# Review of a minibinder interface with a bacterial methyltransferase

The target was a bacterial methyltransferase.

Target sequence: MTSRHPSTRWWTEIARVLRAGGSYFAQHVGPATLWDLREHFLGPREHNGADQYAQVVRTCITDAGLEIVDLQMERLRVEFFDVGAVIYFLRKVIWFLPDFTVEGYHDRLRALHERIQAEGPFVTYSTRALIEARKPS

Starting binder sequence: QRVRVIMQYLSGGLIEAKIYDEDGEDLSVRISPSFEALRRRIRAARSPRYRRRALAAADELERSGSGEPVEFEVEV

A model of the two together, with the target as the first chain:
Amino acid sequence: MTSRHPSTRWWTEIARVLRAGGSYFAQHVGPATLWDLREHFLGPREHNGADQYAQVVRTCITDAGLEIVDLQMERLRVEFFDVGAVIYFLRKVIWFLPDFTVEGYHDRLRALHERIQAEGPFVTYSTRALIEARKPS
Amino acid sequence: QRVRVIMQYLSGGLIEAKIYDEDGEDLSVRISPSFEALRRRIRAARSPRYRRRALAAADELERSGSGEPVEFEVEV
Repeated sequence: MTSRHPSTRWWTEIARVLRAGGSYFAQHVGPATLWDLREHFLGPREHNGADQYAQVVRTCITDAGLEIVDLQMERLRVEFFDVGAVIYFLRKVIWFLPDFTVEGYHDRLRALHERIQAEGPFVTYSTRALIEARKPS
Repeated sequence: QRVRVIMQYLSGGLIEAKIYDEDGEDLSVRISPSFEALRRRIRAARSPRYRRRALAAADELERSGSGEPVEFEVEV
């Protein structure tokens, strides 16, 4: 399962458990979070932008019979000051890279270290979606 | 930072505001259920220049009723 917003089944289940007039409010991992970091390790890849993500999520919510109260996606600047911080992140966020180990990604980790030493902190962007939806009365 | 903003009607009476950076990368998307909700969010934005331009765009879009998207650029 990607970091994208959950599928149609998920929204249908949310609609089922909400009371009439009830609200859902949550923060989700947004589209293409930390994409520059993913591309460093895996090479160039295509991804969905915020526009396409918003379109899919809007459709899923309304198809489930819920009303959108607010849907917002944002990018937040993130700086990694050393490769140790990246390793800590990768060990915590196990879905980010396939089969992550320090040994398996040694060359890419070393390259990242050298890049940070030469160019300063590695800058990328986390993404998030803030979603508020309501079940009609 | 300079951004490009596109504001437009969506189906179901929803209103969309999209913000892009100079390179065309999407920075944010917001969908509001009414112009009241849209304006409330614009008034909460940090940039005075963004607030002025975005409120003007919302007024223009609301006045048009179903016209073309309203687009502007602003330094934030």

All structures and binding outcomes described here were predicted by computation, and none came from an experiment.

## The binder's contacts with target D70, D51 and R58

The first design applied R30K+P33E to the starting binder, which served as the template. Binder R30, on strand 3, formed a salt bridge with target D70 and lay against target Q72 with a hydrogen bond, while P33, in the following loop, rested on target V69. The pair was predicted to hurt binding. No reliable binding geometry emerged, so neither substitution could be singled out, and the template was kept.

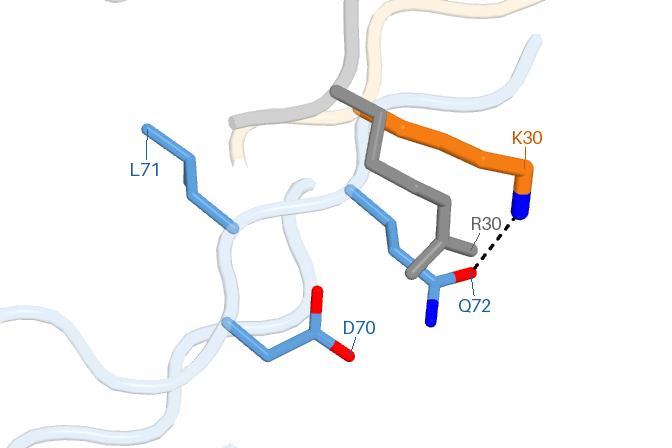
R30K is shown with the old side chain in gray, the new one in orange, and target D70, L71 and Q72 in blue. Here and below, any dashes link polar atoms that lie close in one sampled model; some don't hold up in repeat predictions, and the text doesn't count them.

E16D+R41A shortened a strand 2 glutamate close to the like-charged target D51, and removed a helix 1 arginine that paired with target D70. For this variant, predicted binding deteriorated sharply. Its contacts were uncertain, but alanine cannot form the salt bridge and aspartate retains the negative charge, so the design may have lost an attraction without relieving a repulsion.

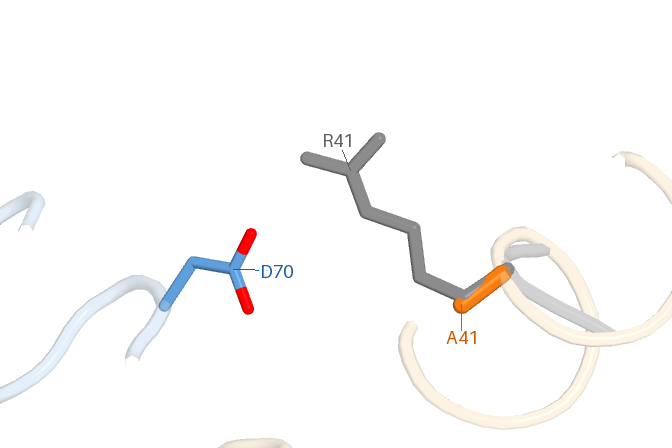
R41A is shown with target D70, the variant overlaid on the template's pose.

L10F+E16T put an aromatic ring on strand 1, where binder L10 leaned against target R58, and removed the charge near target D51. With both in place, the modelled binder appeared to fall far short of the template. It could not be placed with confidence. Any relief of repulsion was perhaps outweighed by a poor fit of either new side chain.

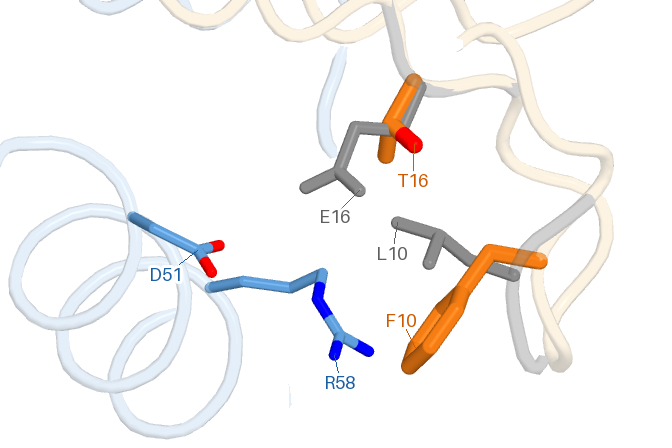
L10F+E16T is shown with target D51 and R58, overlaid on the template's pose.

R41F changed only the helix 1 arginine that bridged to target D70. The prediction marked it as probably a worse binder. The new contacts could not be established, but a phenyl ring offers a carboxylate neither a positive charge nor a conventional hydrogen bond. Loss of the salt bridge would fit both this design and the one containing R41A.

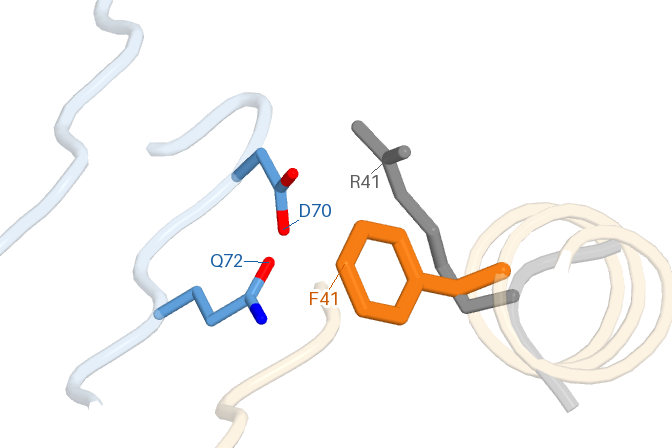
R41F is shown with target D70 and Q72.

E16Q+I31V neutralized the glutamate near target D51 and trimmed binder I31, a strand 3 residue that touched target R58 and L71 and shared a backbone hydrogen bond with the latter. This variant was expected to bind less tightly than the template. Its placement was unresolved, though the smaller valine may have weakened packing. As in the earlier pairs, the effect of changing E16 could not be separated out.

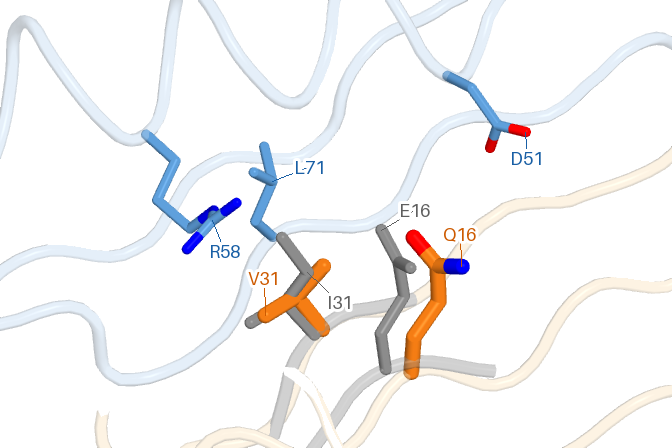
E16Q+I31V is shown with target D51, R58 and L71.

## Binder strand 3 and the loop beside target V69

S32V replaced a strand 3 serine that had no consistent contact with the target. When evaluated computationally, the substitution hurt binding. Valine generally suits a strand, and with no dependable model of the complex, the contacts did not explain the result.

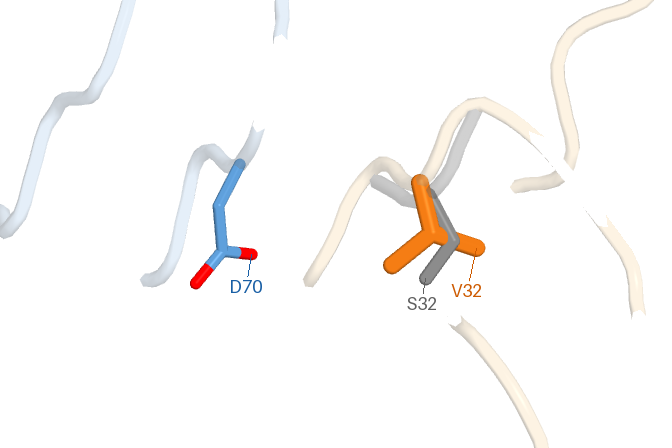
S32V is shown with target D70, overlaid on the template's pose.

L10Y+P33Q altered two packing residues, the leucine against target R58 and the proline against target V69. For this variant, the calculations indicated that binding probably deteriorated. They gave no clear bound arrangement. Both designs with an aromatic residue at binder position 10 had now lost ground, although each carried a second substitution that could have been responsible.

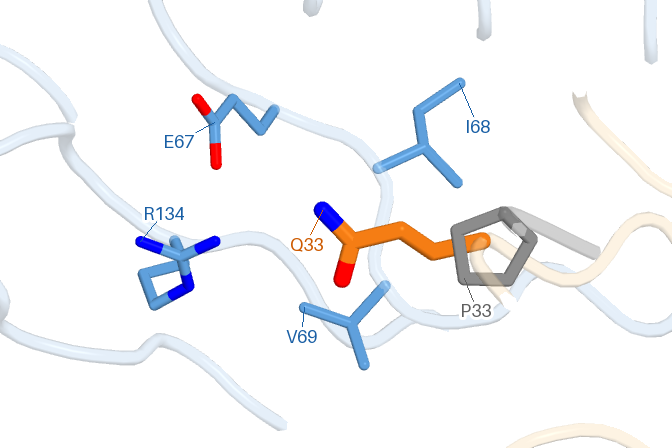
P33Q is shown with target E67, I68, V69 and R134.

P33W alone exchanged the compact proline on target V69 for a bulky indole. With tryptophan in place, the binder appeared to underperform the template by a wide margin in the prediction. Where it sat on the target was unclear. Proline restricts the backbone, so its removal may have loosened the loop after strand 3, and the larger ring may also have been hard to accommodate.

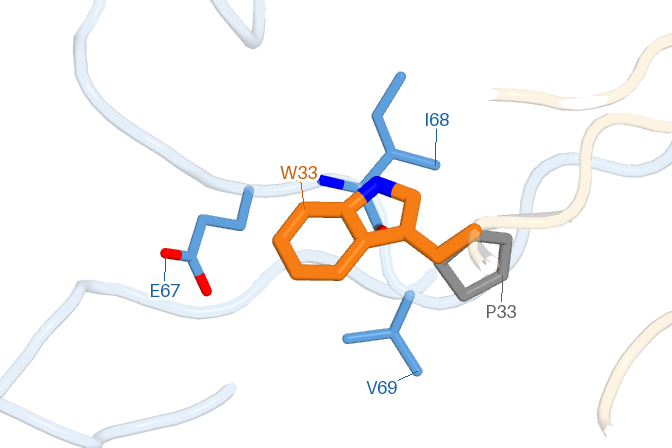
P33W is shown with target E67, I68 and V69, overlaid on the template's pose.

R30E reversed the charge of the strand 3 arginine that engaged target D70 and Q72. The computed verdict was that this was probably a much worse binder. No trustworthy contacts were obtained, but an acid facing target D70 would plausibly turn attraction into repulsion. The earlier lysine design had kept the charge, but it also lacked P33 and so did not establish whether lysine could serve here.

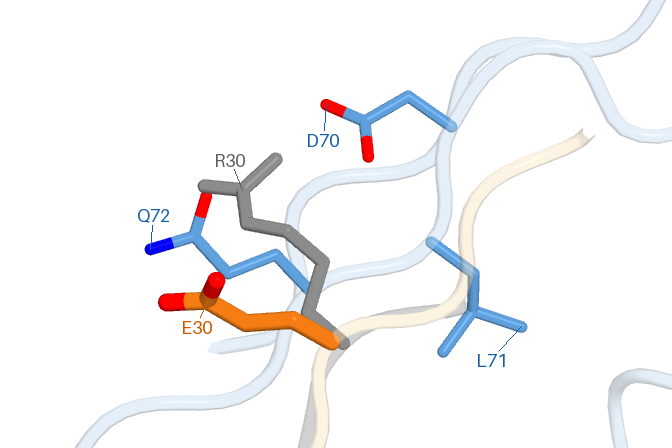
R30E is shown with target D70, L71 and Q72, overlaid on the template's pose.

## The binder's loops and helix 1

D26L changed the loop leading into strand 3, where binder D26 touched target A50 and hydrogen-bonded to the backbone of target A50 and D51. The variant was predicted to bind far more tightly than the template. Leucine nestled against both target residues, while binder V29 lost its contact with target A50. A nonpolar side chain probably covered this patch without the cost of burying a charge near the acidic target D51, outweighing the lost hydrogen bonds. This design became the template.

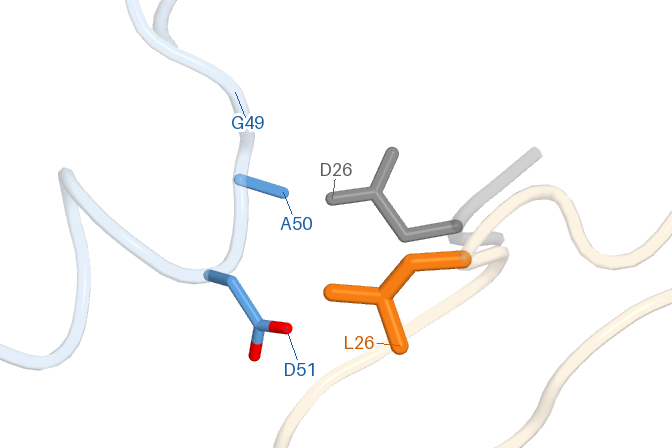
D26L is shown with target G49, A50 and D51.

A37I enlarged a helix 1 residue that made no lasting contact with the target. In the computed evaluation, it neither helped nor hurt binding appreciably. Isoleucine likewise found no steady partner, which probably accounted for the small effect, although binder I31 lost its packing against target R58. The substitution was not carried forward.

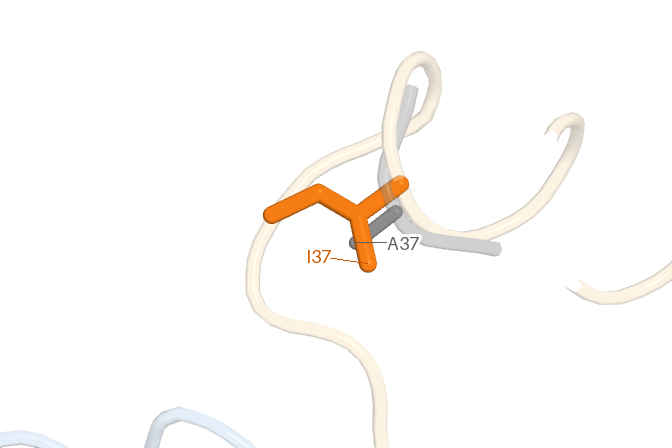
A37I is shown with no target residue near enough to be drawn.

P33R placed a long, positively charged side chain where proline had rested on target V69. For this variant, predicted binding deteriorated severely. The complex was too uncertain for contacts to be assigned. Since chemically different replacements had all fared poorly, two of them as single substitutions, the loss of proline itself seemed the likeliest common cause.

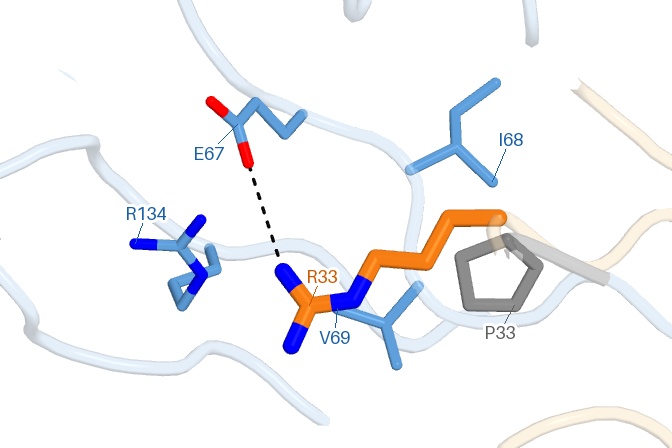
P33R is shown with target E67, I68, V69 and R134.

## Binder strand 2 and the ends of strand 3

K18H replaced the strand 2 lysine that formed a salt bridge with target D51. With histidine there, the binder appeared far weaker than the template in the prediction. H18 kept only a hydrogen bond to target D51, and packing was lost between binder L26 and target D51 and between binder S28 and target E74. Binder S28 gained a hydrogen bond to the backbone of target M73, and binder R41 a salt bridge to target E132, but these evidently did not compensate. Histidine, shorter and mostly uncharged, was probably a poor partner for the aspartate.

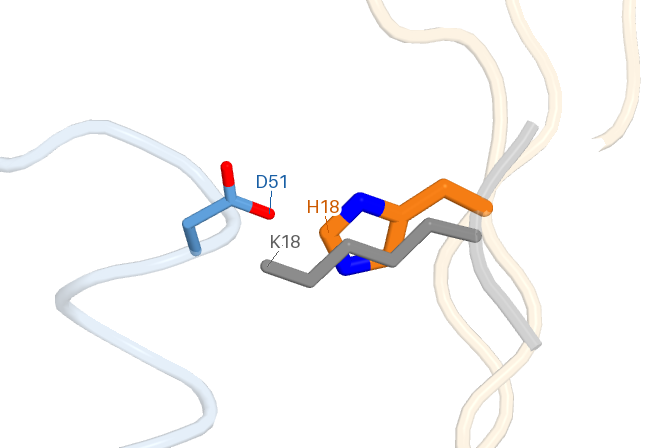
K18H is shown with target D51.

Y20L+S32V changed residues on strands 2 and 3, neither of which touched the target consistently. The prediction marked it as probably a better binder, and it became the template. L20 still had no regular target partner, V32 only grazed target V69 and D70, and binder E16 gained a hydrogen bond to target Q55. That bond may have contributed, but the contacts gave no full explanation. Because S32V alone had been unfavorable in the starting binder, any benefit from valine presumably depended on the surrounding sequence.

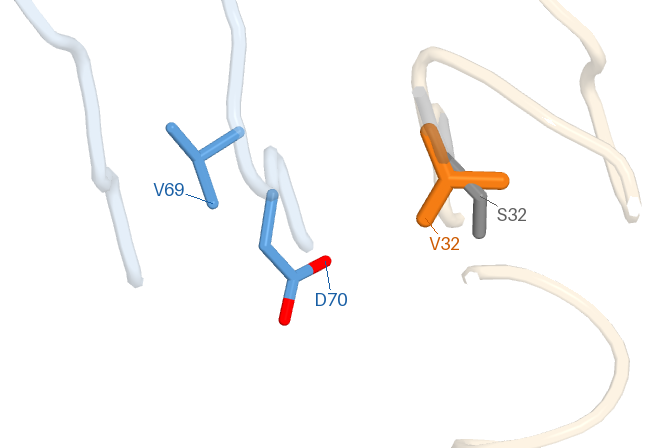
S32V is shown with target V69 and D70.

L20Y+L26I restored tyrosine at the noncontacting strand 2 position and swapped the loop leucine for its isomer. In the template, binder L26 lay against target A50 and D51 and made a backbone hydrogen bond to target R75. The variant was expected to bind about as well as the template, which was retained. I26 only brushed those target residues, while binder V29 gained packing against target A54. The result suggested that neither leucine was essential, although opposing effects could have cancelled.

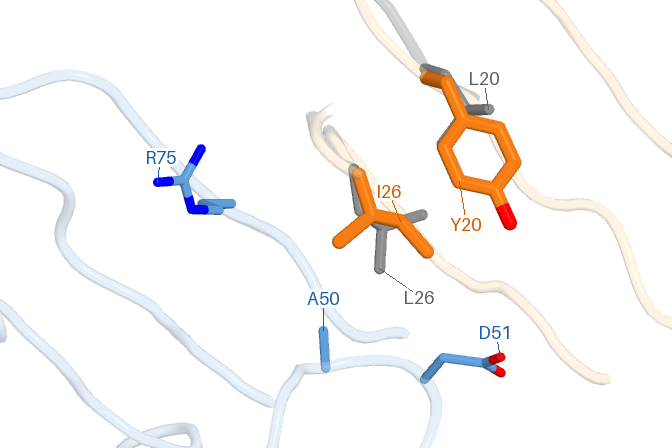
L20Y+L26I is shown with target A50, D51 and R75.

L26I+P33R altered the loops at both ends of strand 3, replacing the leucine at target A50, D51 and R75 and the proline at target V69. The combination was computed to hurt binding greatly. I26 packed against target A50 and D51. R33 lay along target E67, I68 and V69, forming a salt bridge with the glutamate but approaching the positively charged target R134. Binder E16 lost its bond to target Q55, and binder I31 shifted its packing from target R58 to L71. P33R was the likelier cause, given its earlier result alone, and the new salt bridge apparently could not make up for the missing proline.

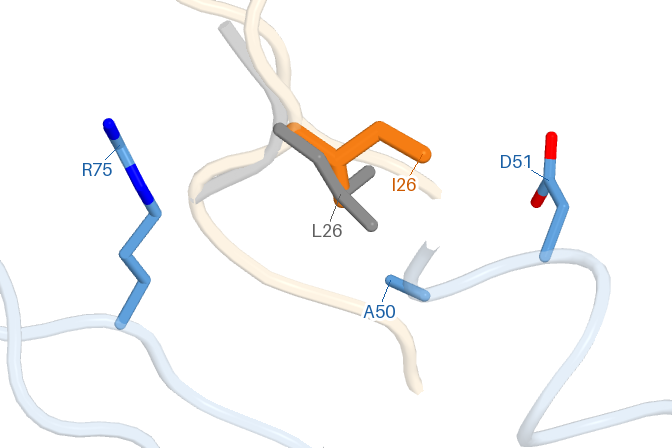
L26I is shown with target A50, D51 and R75.

## The interface as a whole

The best design overall carried Y20L+D26L+S32V. It was predicted to bind far better than the starting binder, and its interface was modelled with moderate confidence.

Final binder sequence: QRVRVIMQYLSGGLIEAKILDEDGELLSVRIVPSFEALRRRIRAARSPRYRRRALAAADELERSGSGEPVEFEVEV

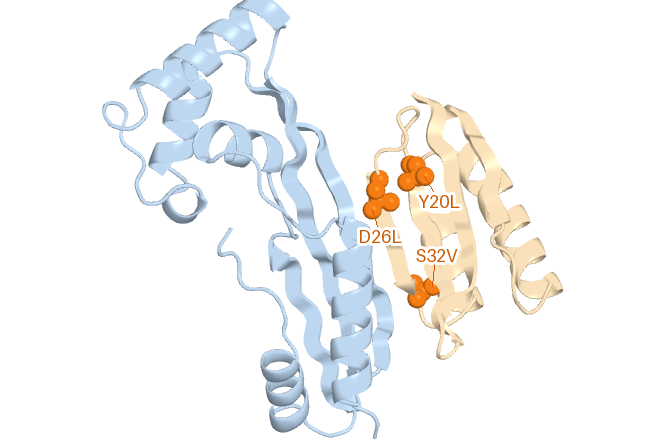
The final complex is shown with the target in pale blue, the binder in pale orange, and side chains that differ from the start as orange spheres.

The predictions favored a binder whose strand 3 paired with a target strand, through backbone hydrogen bonds from binder L27, V29 and I31 to target R75, M73 and L71, respectively. Beside this pairing, the aliphatic binder residues L10, L14 and I31 gathered around target R58, which also hydrogen-bonded to binder S11, while binder E25 formed a salt bridge with target R75.

The clearest gain came from leucine in place of aspartate at binder position 26, against target A50 and D51, and isoleucine appeared tolerable there. The predictions also favored positive partners for the target's aspartates, with binder K18 facing target D51 and binder R30 and R41 facing target D70, along with proline at binder position 33 against target V69. Y20L+S32V helped as a pair on the L26 template, with neither shown to help alone.

The predictions argued most directly against replacing binder P33, putting an acid at position 26 or 30, or giving up the positive charge at 18 or 41. Aromatic residues at 10, valine at 31 and replacements for E16 appeared only in unfavorable pairs, so the case against each remained tentative.